Substitutions in a helical minibinder against a Clostridium response regulator

A surface that mixes exposed hydrophobic side chains with charged groups poses a chemical problem: a binder must cover the former without burying the latter unpaired. Here that surface belonged to a LytR/AlgR family response regulator transcription factor from Clostridium, and the binder was a 71-residue protein that presented two helices to it. All structures and outcomes below are model predictions, untested by experiment.

Target sequence: MYSILIVEDDSVQSTILKTMLESLDFQLNIYKATNELEALNILNKNNIDLFFMDIDLGSSSGLELAFKIRKDPKYEFSWIIFLTTHMQYITQAFKEIHCYDYILKPYDKNEVLDIH

Starting binder: NEKLKKKSAKLEQNLAFKKQQRKARDKVLKKHAEKNGDEEKFSAIRKIAEKIAKFYDKEEEEKIAKLKEKL

Structure prediction before any mutation:
Amino acid sequence: MYSILIVEDDSVQSTILKTMLESLDFQLNIYKATNELEALNILNKNNIDLFFMDIDLGSSSGLELAFKIRKDPKYEFSWIIFLTTHMQYITQAFKEIHCYDYILKPYDKNEVLDIH
Amino acid sequence: NEKLKKKSAKLEQNLAFKKQQRKARDKVLKKHAEKNGDEEKFSAIRKIAEKIAKFYDKEEEEKIAKLKEKL
């Protein structure tokens, strides 16, 4: 049994990821949070093995949440994966947070316009 | 055109950078798991991470390939 926390403010994106995880041949306990406060409350009550986090959580930042997680020695070697539409944080995510992966989600609206 | 060429180069650079960083972090996490007897957990979580990443990375790699065809 492995515990996964999804931190994503878009319920459609969160449901897609949860569904993909549930399709895998693993026994998983999947938690969902839409913001930093909710995520921290889950962490106070549960041990998390793998984090999937969006950086843009509306009024809060997944990057700031990741810094807070890393301050706890319990999570020094935990698996953090960012799922985001923005690549400008990729260096900080790997070099300072020590994330395992930085995954680009599908285009945002601005990125589609730039292709023209 | 130049906008597509710049987009393709940036996507390719970012993909190469994250592949290198994943490999480096993988070694750190594997070594930690071996020291703590957690190799089964390491293998399981790594497989989960790779399967999820493969779904999203496939679309990114397809975009890069299409841009390279135009160049």

Each variant was compared with its parent, the best design at that point. Substituted residues always belong to the binder, and their contact partners to the target.

Q21R/I45K/E60Q changed Gln21, which lay against the target's Phe94; Ile45, against Tyr2, Leu50 and Trp79; and Glu60, against Leu104. Binding under these substitutions was predicted to be preserved. Lys45 kept Trp79 and reached Asp49, while Gln60 added backbone hydrogen bonds, perhaps offsetting lost hydrophobic contact.

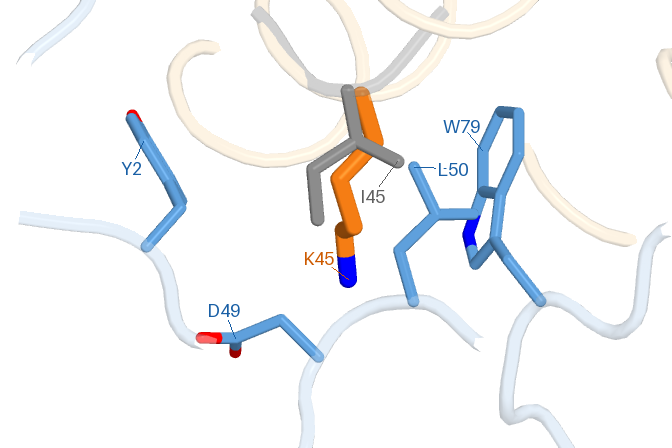
I45K near target Tyr2, Asp49, Leu50 and Trp79, with the old side chain gray, the new orange and target residues blue. Here and below, any dashes link polar atoms that lie close in one sampled model; a bond that most other predictions lack is treated as absent in the text.

In L11K/N14S/R22A, Leu11 had grazed Leu104, Asn14 had touched Met87, and Arg22 had lain along Tyr100 and formed a salt bridge with Asp101. Following these changes, predicted binding was essentially unaltered. The new residues made little contact, but binder Lys18 took up a bridge to Asp101, possibly compensating.

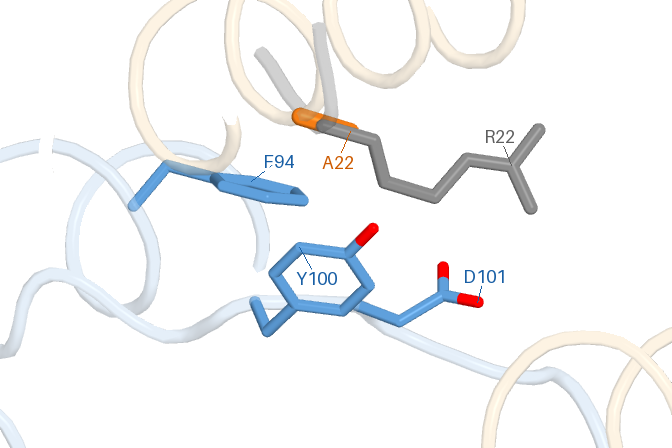
R22A near target Phe94, Tyr100 and Asp101.

K18R/R22L/Y56M replaced Arg22 together with Lys18, which touched Phe94 and hydrogen-bonded to the Tyr102 backbone, and Tyr56, which met Met20, Leu83, Ile103 and Pro106. The interface was predicted to bind better, and this variant became the parent. Arg18 kept the lysine's contacts and bridged to Asp101, Leu22 lay against Tyr100 and Asp101, and Met56 retained the tyrosine's partners. A guanidinium able to serve both acid and backbone may have helped, though no substitution was isolated.

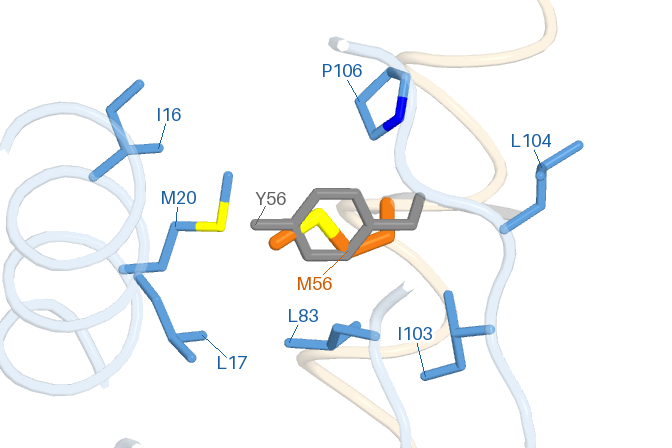
Y56M near target Met20, Leu83, Ile103 and Pro106.

R18V/R46W/K63I exchanged that Arg18, along with Arg46, beside Trp79, and Lys63, which bonded to Glu111 and the Pro106 backbone. Predicted binding was severely impaired. No reliable complex emerged, so the cause was uncertain, but valine and isoleucine cannot form the side-chain bonds that were removed.

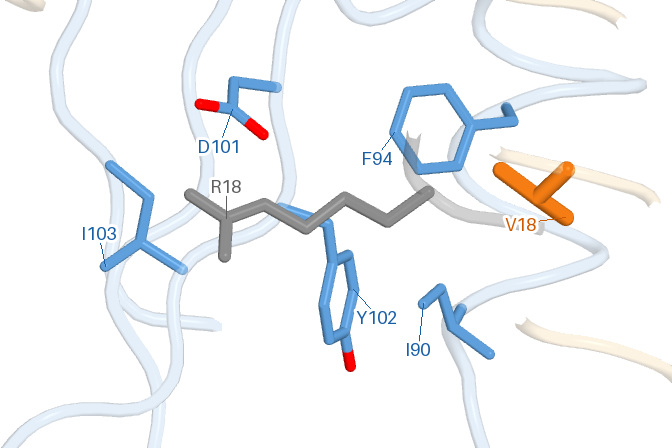
R18V, overlaid on the parent's pose, near target Phe94, Asp101 and Tyr102.

E40Q/K47L/K66R involved Glu40, which brushed Tyr2; Lys47, against Phe26; and Lys66, which had no persistent partner. Afterward, computed binding was about the same. So were the contacts, suggesting that leucine could stand in for lysine's aliphatic stem.

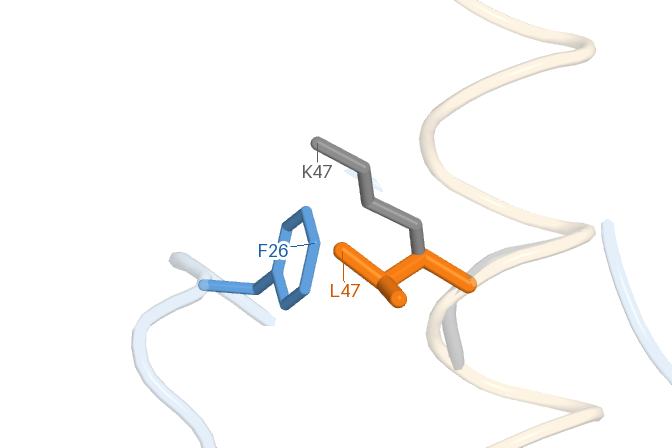
K47L beside target Phe26.

In F17D/A44W/R46Y, Phe17 had rested on Ile90, Thr91, Phe94 and Lys95, Ala44 on Tyr2 and Phe26, and Arg46 on Trp79. The interface was predicted to bind far worse. With no dependable pose to inspect, both a carboxylate on a hydrophobic patch and crowding by the new rings remained plausible causes.

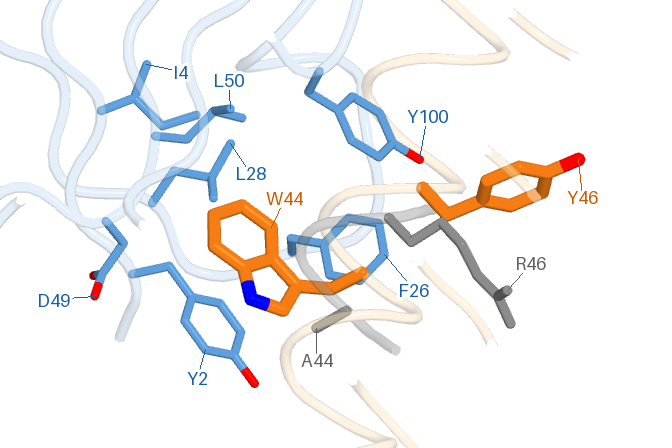
A44W/R46Y near target Tyr2, Phe26, Leu50 and Tyr100.

V28P/K47E/K66L altered Val28, which contacted Phe77, and again Lys47 and Lys66. Binding was predicted to be impaired. Glu47 still met Phe26, but Pro28 only skimmed Phe77. Proline lacks the amide hydrogen a helix needs and may have distorted the first helix.

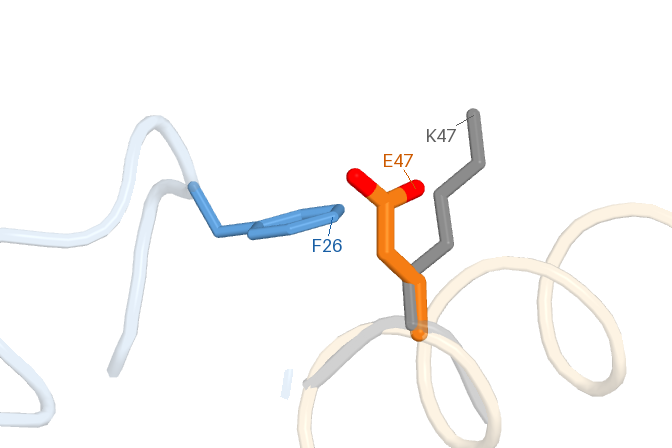
K47E beside target Phe26.

K41Q/K51P/E60M replaced Lys41, which touched Tyr2 and bridged to Asp49; Lys51, against Leu24; and Glu60, against Leu104. Following these substitutions, predicted binding was greatly reduced. The binder could not be placed reliably. A proline midway along the second helix was a likely culprit, although the other changes could have contributed.

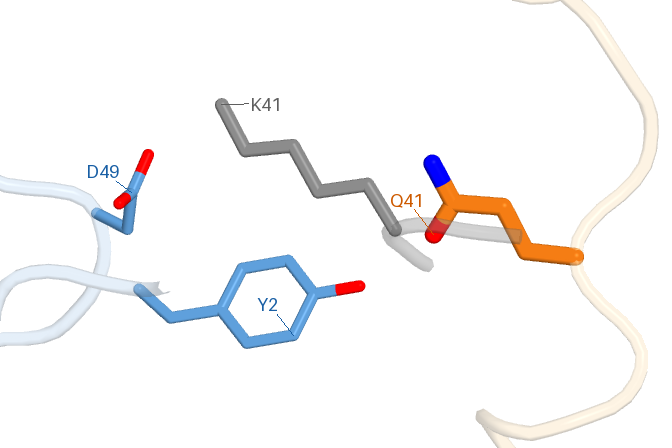
K41Q, overlaid on the parent's pose, near target Tyr2 and Asp49.

F17N/R25D/A49V changed Phe17, Ala49 beside Tyr100, and Arg25, which lay along His98 and Tyr100 and hydrogen-bonded to the Glu76 and His98 backbones, despite the like charge of nearby Arg70. The modelled interface bound far worse. Val49 reached Leu50, Trp79 and Ile81, but Asn17 had no lasting contact and Asp25 kept only Tyr100. Aspartate cannot donate hydrogen bonds to backbone carbonyls, which probably compounded the loss of the ring.

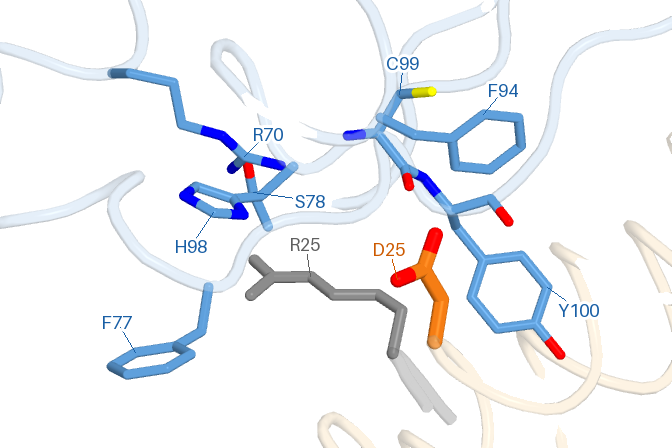
R25D near target Arg70, His98 and Tyr100.

In D26K/R46S/M56E, Asp26 had hydrogen-bonded to Tyr100, Arg46 had touched Trp79, and Met56 had covered the patch around Ile103. Predicted binding was preserved. Lys26 lost the hydrogen bond, Ser46 stayed beside Trp79, and Glu56 gave up Met20 and Pro106. The contacts did not explain this tolerance.

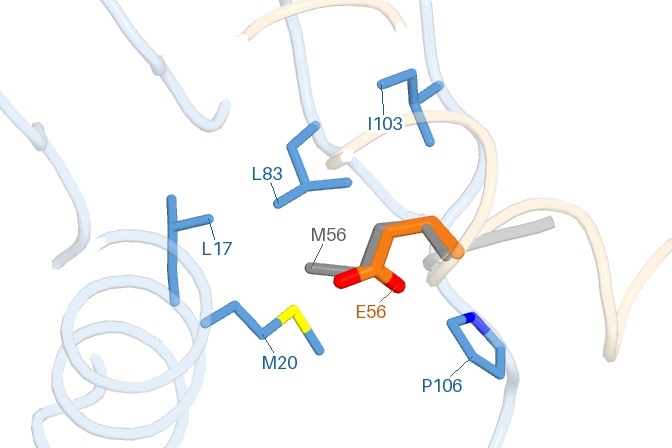
M56E near target Met20, Leu83, Ile103 and Pro106.

F17M/R25I/E59Q removed the Phe17 ring and the backbone-bonding Arg25, and changed Glu59, beside Pro106. With these substitutions, computed binding fell sharply. Gln59 kept its contact, Met17 reached only Ile90, and Ile25 touched His98 and Tyr100 without hydrogen bonding. Hydrophobicity alone appeared insufficient at one or both of positions 17 and 25.

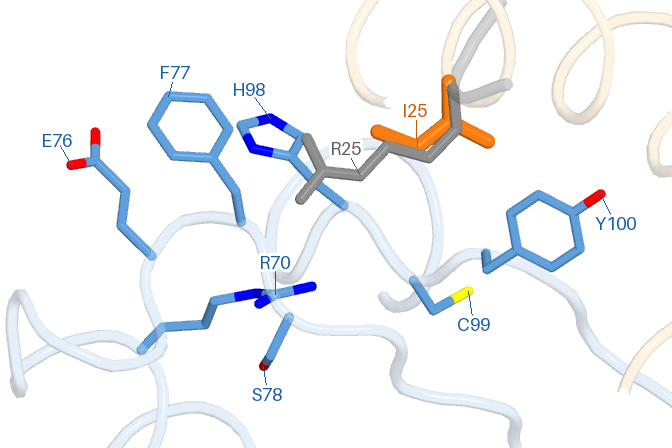
R25I near target Glu76, His98 and Tyr100.

H32M/I48L/A53R replaced His32, against Phe77; Ile48, against Leu24, Phe26 and Leu50; and Ala53, against Ile103. The interface was predicted to bind worse. Met32 kept Phe77, Leu48 shifted toward Ile4, Leu21, Leu28 and Phe52, and Arg53 bridged to Asp101. These gains left the decline unexplained, though the larger arginine may have fitted poorly.

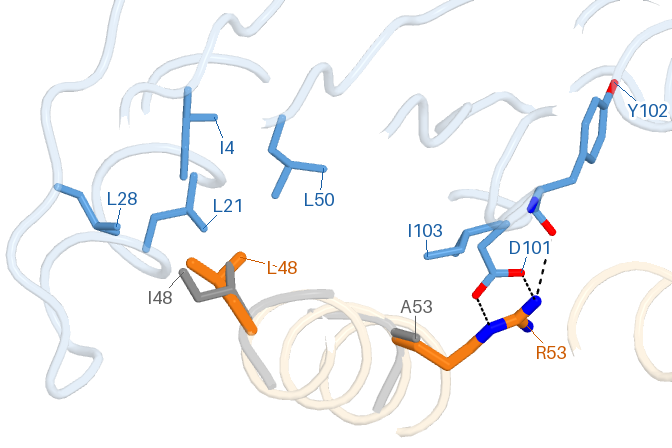
I48L/A53R near target Ile4, Leu21, Leu28, Asp101 and Ile103.

In R18Y/F42H/I45T, Arg18 had bonded to Asp101 and Tyr102, Phe42 had met Trp79, and Ile45 had spanned Tyr2, Leu50 and Trp79. Predicted binding was strongly impaired. Tyr18 lost both polar interactions and lay against Ile90 and Phe94, while binder Phe17 lost Ile90 and Thr91, suggesting competition between the rings. His42 and Thr45 offered Trp79 a more polar surface.

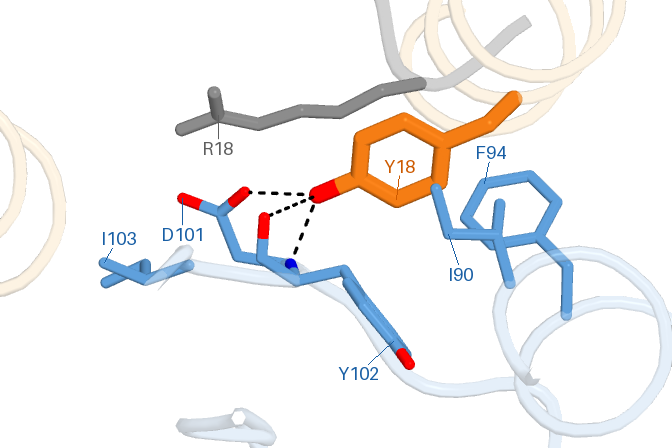
R18Y near target Ile90, Phe94, Asp101 and Tyr102.

L29R/R46H/E60W changed Leu29, which sat among Phe77, Trp79 and Tyr100, plus Arg46 by Trp79 and Glu60 by Leu104. Following this, predicted binding was much reduced. The binder shifted: Arg29 left Phe77 and Trp79 for Asp101, His46 hydrogen-bonded to Tyr100, Trp60 spread toward Pro106, and binder Phe17 lost Phe94. The new contacts apparently could not repay the disrupted packing.

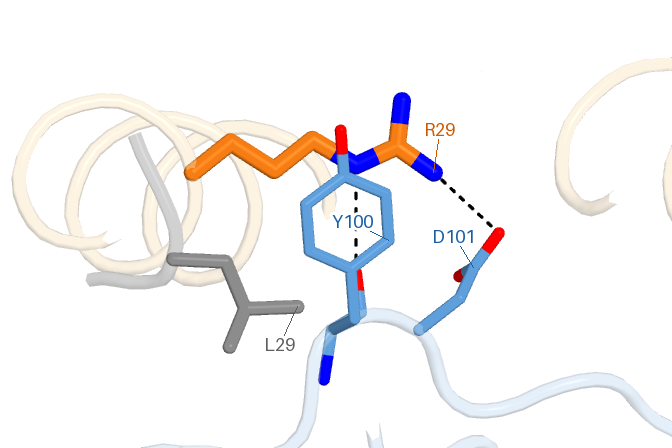
L29R near target Tyr100 and Asp101, with the parent overlaid on the new pose.

F17Y/L22R/K41H replaced Phe17 on the patch around Phe94, Leu22 beside Tyr100 and Asp101, and Lys41, bridged to Asp49. The interface was predicted to bind better, and this variant became the parent. Tyr17 held Ile90 and Phe94, Arg22 joined binder Arg18 in pairing with Asp101, and His41 hydrogen-bonded to Asp49. Keeping a ring while adding a salt bridge may explain the gain, but the contributions were not separated.

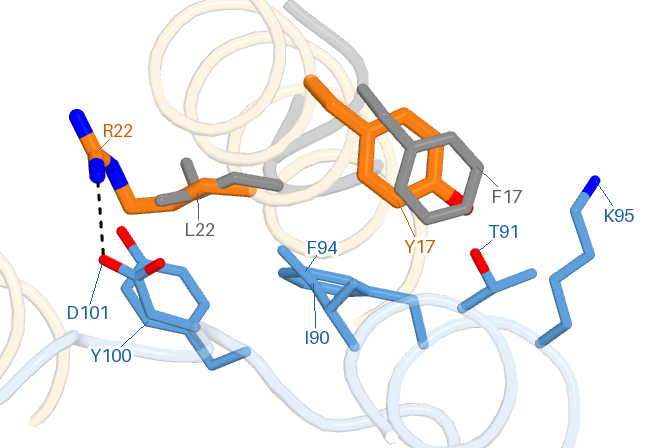
F17Y/L22R near target Ile90, Phe94, Tyr100 and Asp101.

In L11Y/R18D/A49S, Leu11 had grazed Leu104, Arg18 had engaged Phe94 and Asp101 through Ile103, and Ala49 had touched Trp79 and Tyr100. Predicted binding was impaired. Tyr11 settled against Leu104 and Ser49 lost Trp79. Asp18 kept a backbone hydrogen bond but placed its negative charge near Asp101, probably turning attraction into repulsion.

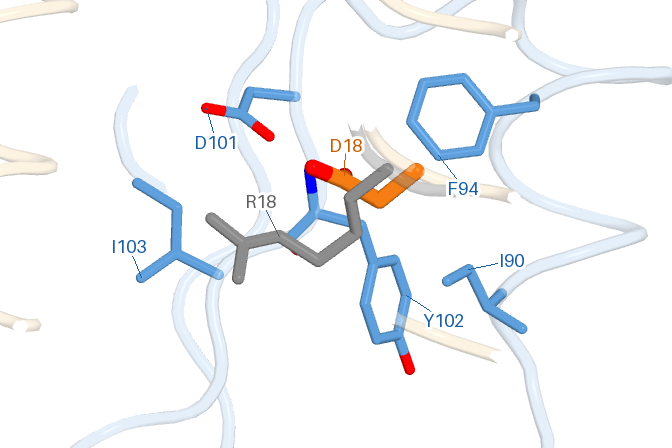
R18D near target Phe94, Asp101 and Tyr102.

The best design overall was therefore the F17Y/L22R/K41H variant, whose interface was confidently modelled and predicted to bind better than the original. It differed from the start by F17Y/K18R/K41H/Y56M, position 22 having returned to arginine.

Final binder: NEKLKKKSAKLEQNLAYRKQQRKARDKVLKKHAEKNGDEEHFSAIRKIAEKIAKFMDKEEEEKIAKLKEKL

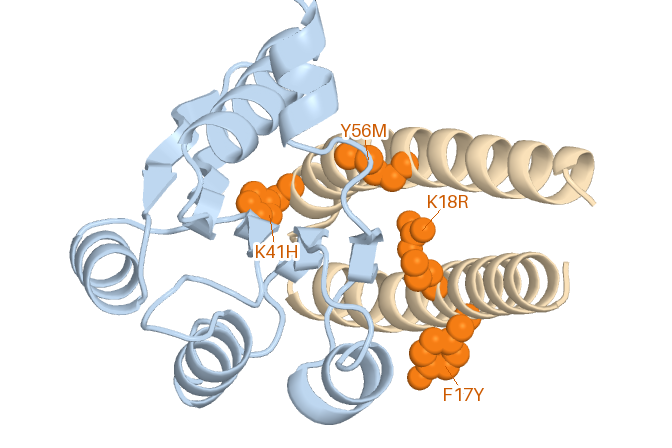
The final complex, target pale blue and binder pale orange, with side chains that differ from the start as orange spheres.

Although every variant combined several substitutions, the predictions consistently favored an aromatic ring at binder position 17 against the target's Ile90 and Phe94, arginine at 18 for Asp101 and the Tyr102 backbone, and arginine at 25 for the Glu76 and His98 backbones. The best design also used Arg22 against Asp101, His41 against Asp49, and hydrophobic residues at 29, 42, 45, 48 and 52 to cover the target's surface from Phe77 and Trp79 to Phe26 and Met20, with a small alanine at 49. Positions 22, 26 and 56 were comparatively forgiving. The predictions argued against helical prolines, an acid at 18, rings at 46, and trading established packing for extra salt bridges.